# Mutating a minibinder against SbmC

The target is the DNA gyrase inhibitor SbmC from Klebsiella pneumoniae.

Target sequence: MTTLGKKTIAGFHLVGPWDHTVKQGFEQLMMWVENHQVPAREWVAVYYDNPEEVPAEKLRCATAVAVDEDYVIPANSEGVILAAIAGGDYACARARVVDYDFATPWMQFFDSLQQSTAYRIAPQPCFEVYLNDGNHDGYWDIDMYVPVERVAS

Starting binder sequence: SNKLAAFQLARVMYMFYPSEELREAIRELKEAPEEEVEEGIREVERVLREKGVKEKSIELFKRMARRIFL

All structures and outcomes here are computed, with none measured in an assay.

## A5T

A5T, in the binder's first helix, has a neutral predicted influence on binding. Alanine rests against target Q114 and hydrogen-bonds to it through the backbone. Threonine keeps the contact without the bond, which suggests that the bond is dispensable. The starting design remains the reference, the best design so far.

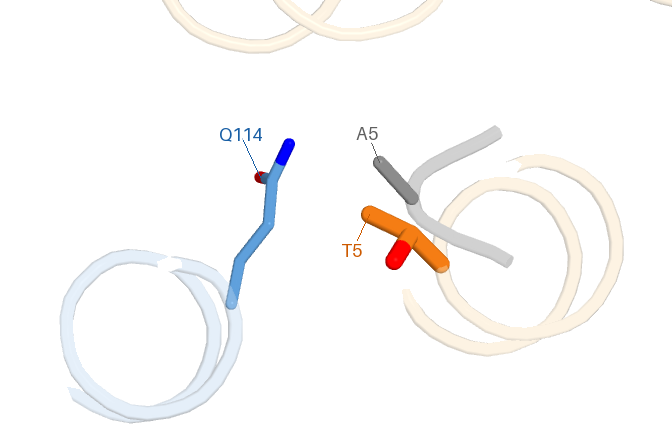
Binder mutation A5T beside target Q114, with the old side chain gray, the new one orange and target residues blue. Dashes in these pictures mark polar contacts in a single prediction; the discussion ignores those that don't recur across predictions.

## R23S

After R23S, the binder is predicted to hold the target more loosely than the reference does. From helix 2, arginine hydrogen-bonds to the backbone of target P51, E52 and V54. Serine is probably too short to reach this loop, and the candidate cannot be placed reliably on the target. R23 stays.

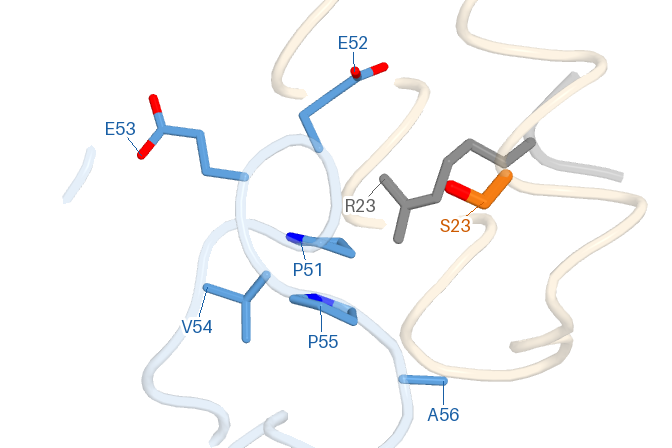
R23S beside the target stretch from P51 to A56.

## Q8V

Benchmarked against the reference, Q8V ranks lower for predicted binding. Glutamine in helix 1 lies against target F110 and I121, while the valine candidate has no dependable docked structure. Although these neighbors are hydrophobic, valine may lack the reach, and it also suits helices less well. Q8 stays.

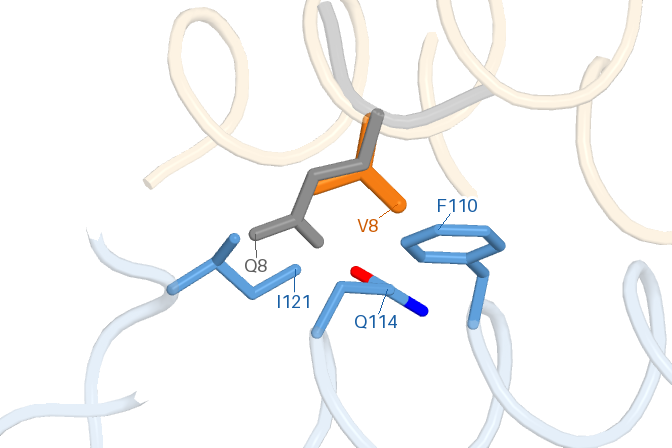
Q8V with target F110, Q114 and I121.

## Y14G and K54Y

Together, Y14G and K54Y make for a better predicted binder. Glycine in helix 1 only grazes target P51, where tyrosine contacted P51 and E52. In a binder loop, Y54 keeps lysine's contact with target D101 and adds a hydrogen bond to the D99 backbone. Binder R11 also shifts from target P51 to N50, F110 and the Q124 backbone. Neither mutation can be credited alone, and both enter the reference.

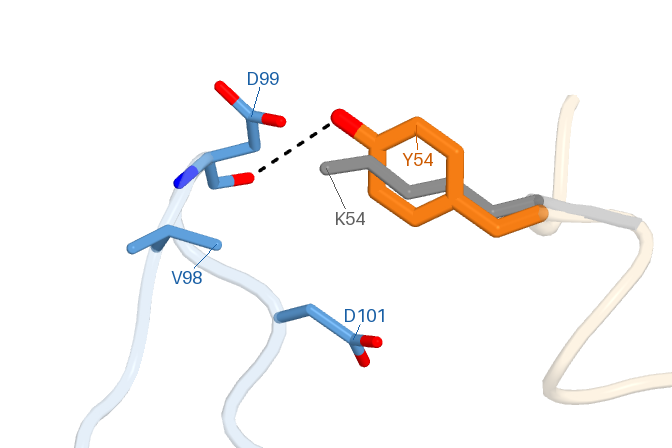
K54Y with target V98, D99 and D101.

## V12F and S57L

Under V12F and S57L, predicted affinity goes down. Valine in helix 1 fits against target W106, M107 and F110; phenylalanine keeps only F110 and reaches C126. In helix 4, leucine trades serine's hydrogen bond to target T104 for contacts with A103, T104 and M107. The ring may fit poorly, but the effects cannot be separated. Both mutations are dropped.

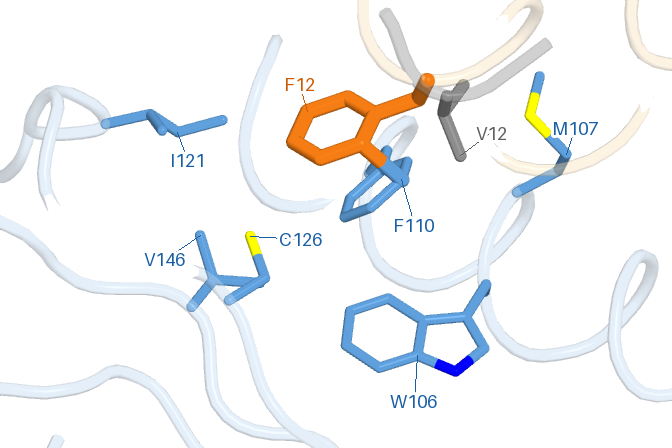
V12F among target residues including W106, M107, F110 and C126.

## R11K

R11K, in helix 1, strongly disfavors predicted binding. Arginine touches target N50 and F110 and hydrogen-bonds to the Q124 backbone; with lysine, the binder's placement becomes uncertain. Both side chains are positive, so charge alone does not seem to be what this site needs. R11 stays.

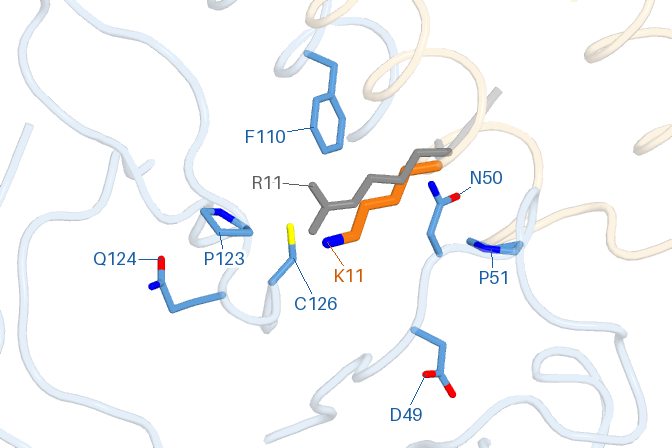
R11K near target N50, P51, F110 and Q124.

## F7Y, P18M and Y54N

After F7Y, P18M and Y54N, the modelled hold on the target is far looser. In the reference, F7 lies along target N50, E52 and E53, loop residue P18 meets target P17 and D19, and Y54 bonds to the target's D99 backbone. The candidate gives no trustworthy complex. Losing proline could loosen its loop, but any of the mutations might be responsible, and none is kept.

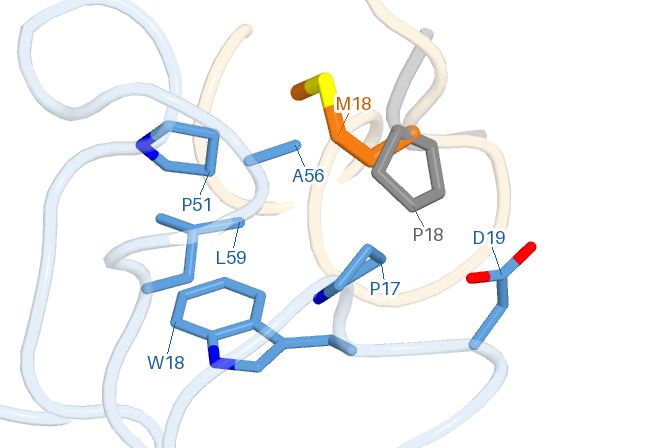
P18M near target P17, W18 and D19.

## L60H

Compared with the reference, L60H ranks lower for predicted binding. Leucine in helix 4 covers target M107 and Q108. A polar histidine ring plausibly makes a poorer partner for methionine, though the predicted arrangement is too uncertain to show this. L60 stays.

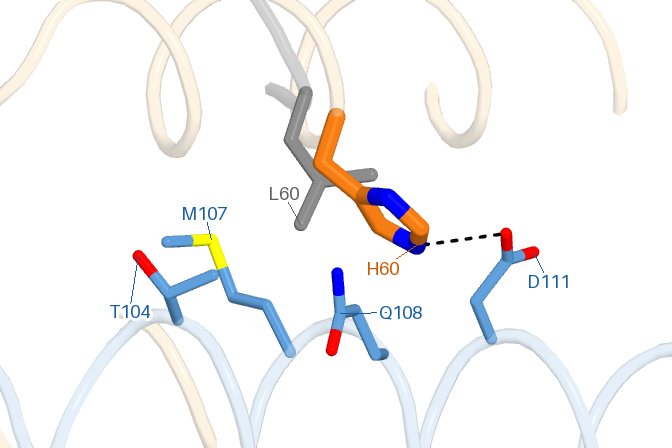
L60H with target T104, M107, Q108 and D111.

## S57V

S57V makes for a far better predicted binder. Serine's hydrogen bond to target T104 gives way to a nonpolar contact with M107, and binder E20 no longer sits close to the like-charged target E57. A compact hydrophobic group seems to suit this spot better than a hydroxyl. The earlier leucine also reached M107, but V12F obscures its effect. S57V joins the reference.

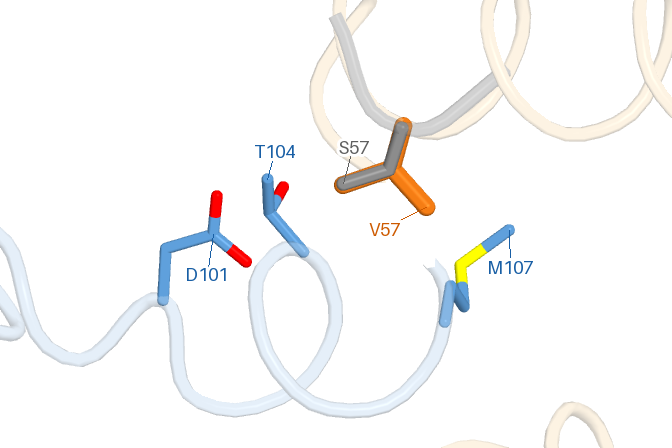
S57V with target D101, T104 and M107.

## Q8V, K56S and M64K

Under Q8V, K56S and M64K, predicted affinity falls steeply, and no reliable binding geometry emerges. The mutations remove the glutamine beside target F110, Q114 and I121 and, in helix 4, a salt bridge to target D101 and a methionine against target M107 and D111. Q8V was unfavorable alone, so the other mutations cannot be judged. All are discarded.

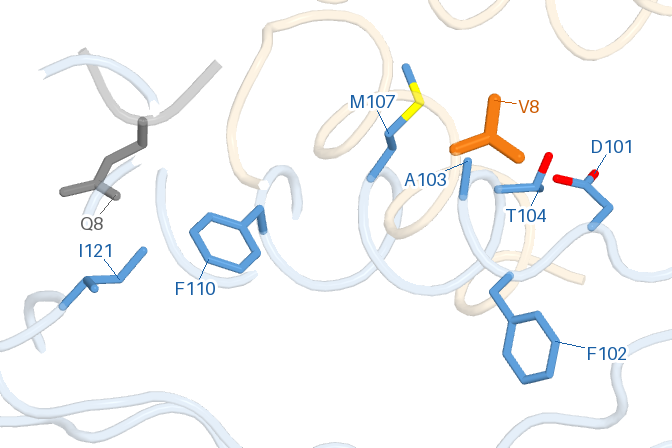
Q8V, with the candidate laid onto the earlier design's pose, near target M107, F110 and I121.

## R42E

R42E, in helix 3, favors predicted binding. Neither arginine nor glutamate makes a steady contact with the target, so the contacts do not explain the gain. Reversing the charge might act through the binder's own fold or its overall electrostatics. R42E is carried forward.

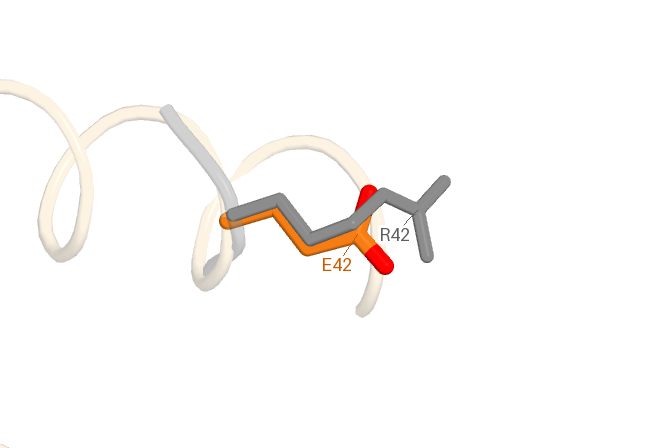
R42E, with no target residue close enough to be drawn.

## Y17H and F61K

After Y17H and F61K, the binder is expected to hold on far more loosely. Loop residue Y17 leans on target A103, while F61 in helix 4 only brushes target M107. The candidate's position is unresolved. Lysine at 61 could disturb the binder's core, but Y17H may also contribute. Neither is kept.

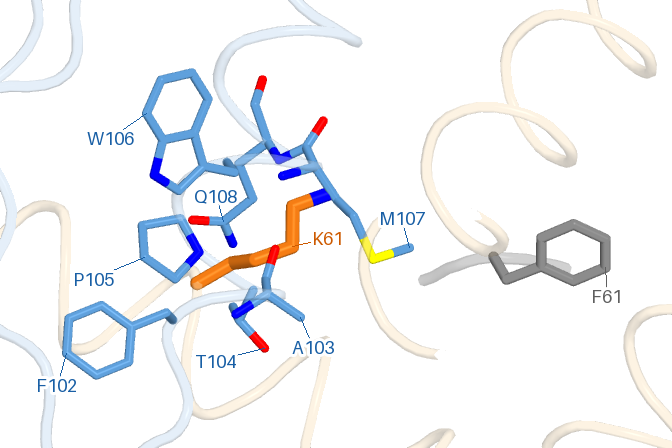
F61K, with the candidate laid onto the earlier design's pose, beside target F102 to Q108.

## F7R

Benchmarked against the reference, F7R ranks about equally for predicted binding. In helix 1, the ring's contacts with target N50, E52 and E53 narrow to E52, now with a salt bridge. Binder R63 also pairs with target D111. The gains may simply offset the losses, and the reference is unchanged.

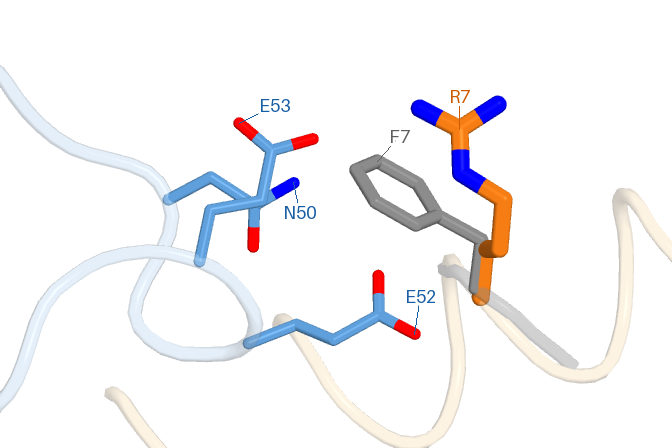
F7R with target N50, E52 and E53.

## A5G

A5G makes for a far worse predicted binder. Alanine's backbone hydrogen bond to target Q114 disappears, and glycine hardly meets that residue. Threonine lost the same bond without penalty, so a likelier cause is glycine's flexibility near the start of helix 1, or its lack of a side chain. A5 stays.

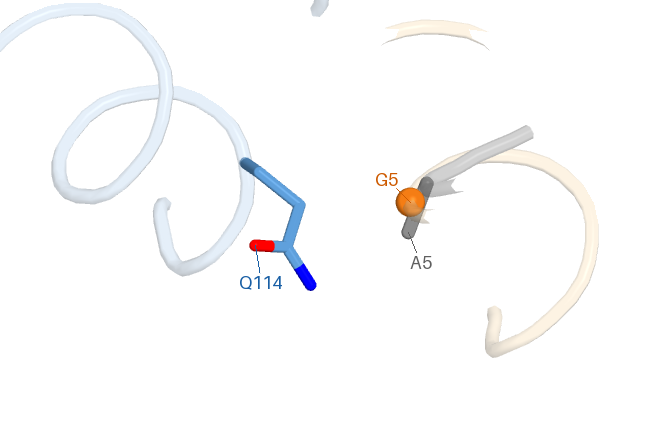
A5G beside target Q114.

## V12I

Under V12I, predicted affinity drops sharply. Isoleucine touches the same target residues as valine, W106, M107 and F110, but binder R11 loses F110 and its hydrogen bonds to the A122 and Q124 backbone. The extra bulk may nudge helix 1 out of position, a reading that also fits the earlier phenylalanine. V12 stays.

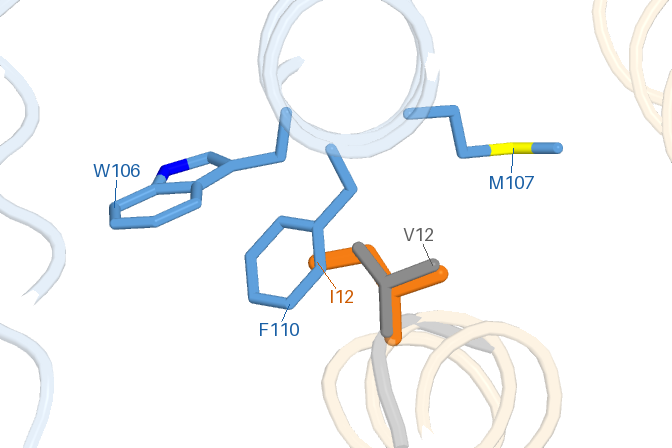
V12I against target W106, M107 and F110.

## F7R, I26L and Y54R

The combination of F7R, I26L and Y54R favors predicted binding. R7 retains only target E52 from phenylalanine's contacts, and position 26 in helix 2 has no steady target contact before or after. R54 keeps the hydrogen bond to the target's D99 backbone, and its charge may suit the nearby D99 and D101 side chains. F7R alone was neutral, which points toward the other mutations or their combination. All three enter the reference.

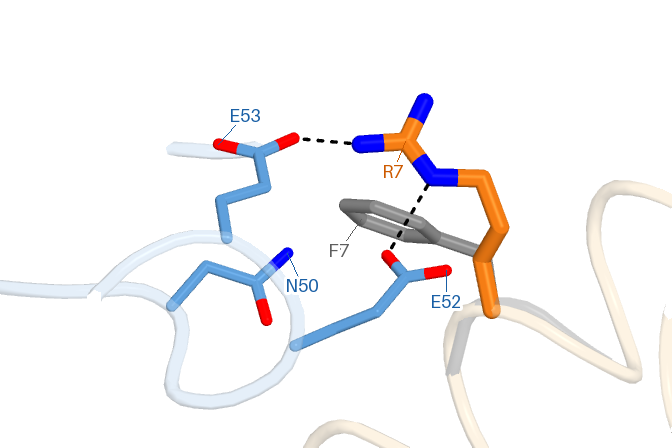
F7R with target N50, E52 and E53.

## R7A and M64F

After R7A and M64F, the modelled hold is about as tight as the reference's. Alanine nearly loses touch with target E52, while phenylalanine keeps methionine's contacts with target M107 and D111 and adds Q108. Both positions may be tolerant, or the effects may cancel. The reference stands.

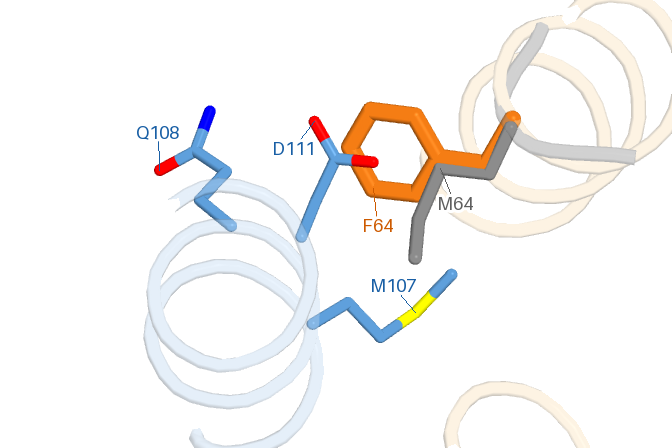
M64F with target M107, Q108 and D111.

## R7Q

R7Q ranks level with the reference for predicted binding. Glutamine lies against target E52 as arginine does, suggesting that position 7 needs no positive charge. R7 is retained.

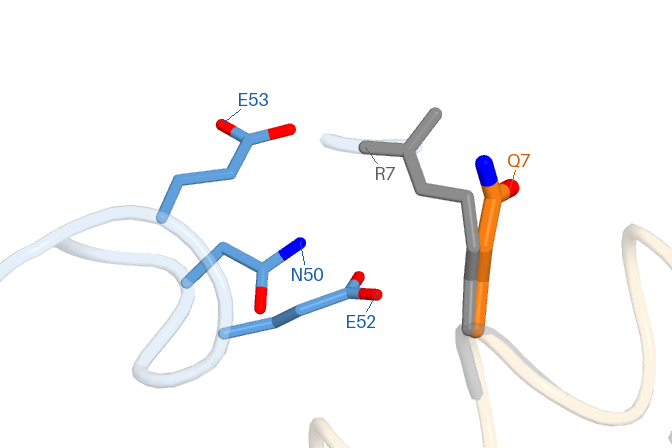
R7Q with target N50, E52 and E53.

## R11D

R11D leaves the binder essentially unchanged in predicted affinity. Aspartate keeps target N50 and gives up F110 and the backbone bonds to A122 and Q124, instead touching P51 and bonding to the E52 backbone. Binder A5 and Q8 gain hydrogen bonds to target Q114. These alternatives may compensate, although the contacts do not explain why lysine fared so badly in an earlier reference. R11 is retained.

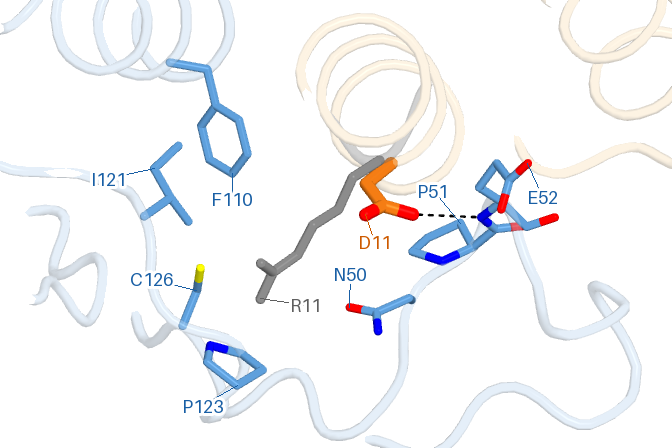
R11D near target N50, P51, E52 and F110.

## What the predictions favor

The best design overall carries F7R, Y14G, I26L, R42E, K54R and S57V. It ranks far above the start for predicted binding, and its interface is modelled with confidence.

Final binder sequence: SNKLAARQLARVMGMFYPSEELREALRELKEAPEEEVEEGIEEVERVLREKGVREKVIELFKRMARRIFL

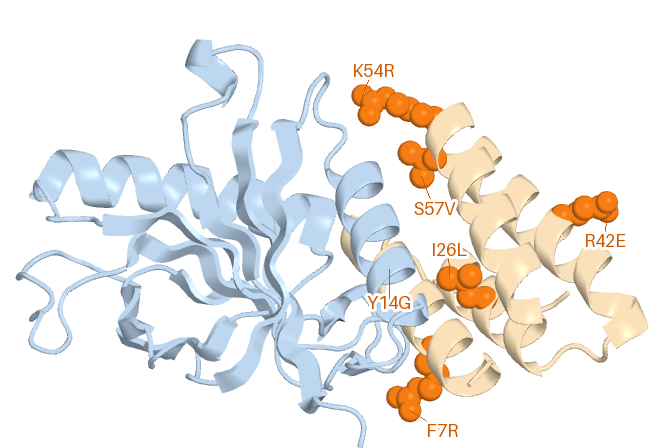
The final complex, with the target pale blue, the binder pale orange and side chains that differ from the start as orange spheres.

The predictions favor closely fitted hydrophobic side chains around target W106, M107 and F110. Binder position 12 does best with valine, 57 prefers valine to serine, and 60 prefers leucine to histidine. Binder M13, M15 and F16 extend this patch, though they are never mutated.

Around the patch, the predictions favor long polar side chains: binder Q8 beside target F110 and I121, and R23 reaching the target's E52 backbone. Position 11 accepts arginine or aspartate, each bonding to target backbone, and tyrosine or arginine at 54 reaches the target's D99 backbone. Binder K30, K56 and R67 form salt bridges with target E52, D101 and D111, respectively, but their individual value is untested. Position 7 is permissive, while position 5 takes alanine or threonine.

The substitutions to avoid, according to these predictions, are glycine at 5, valine at 8, lysine at 11, anything bulkier than valine at 12, serine at 23 and histidine at 60.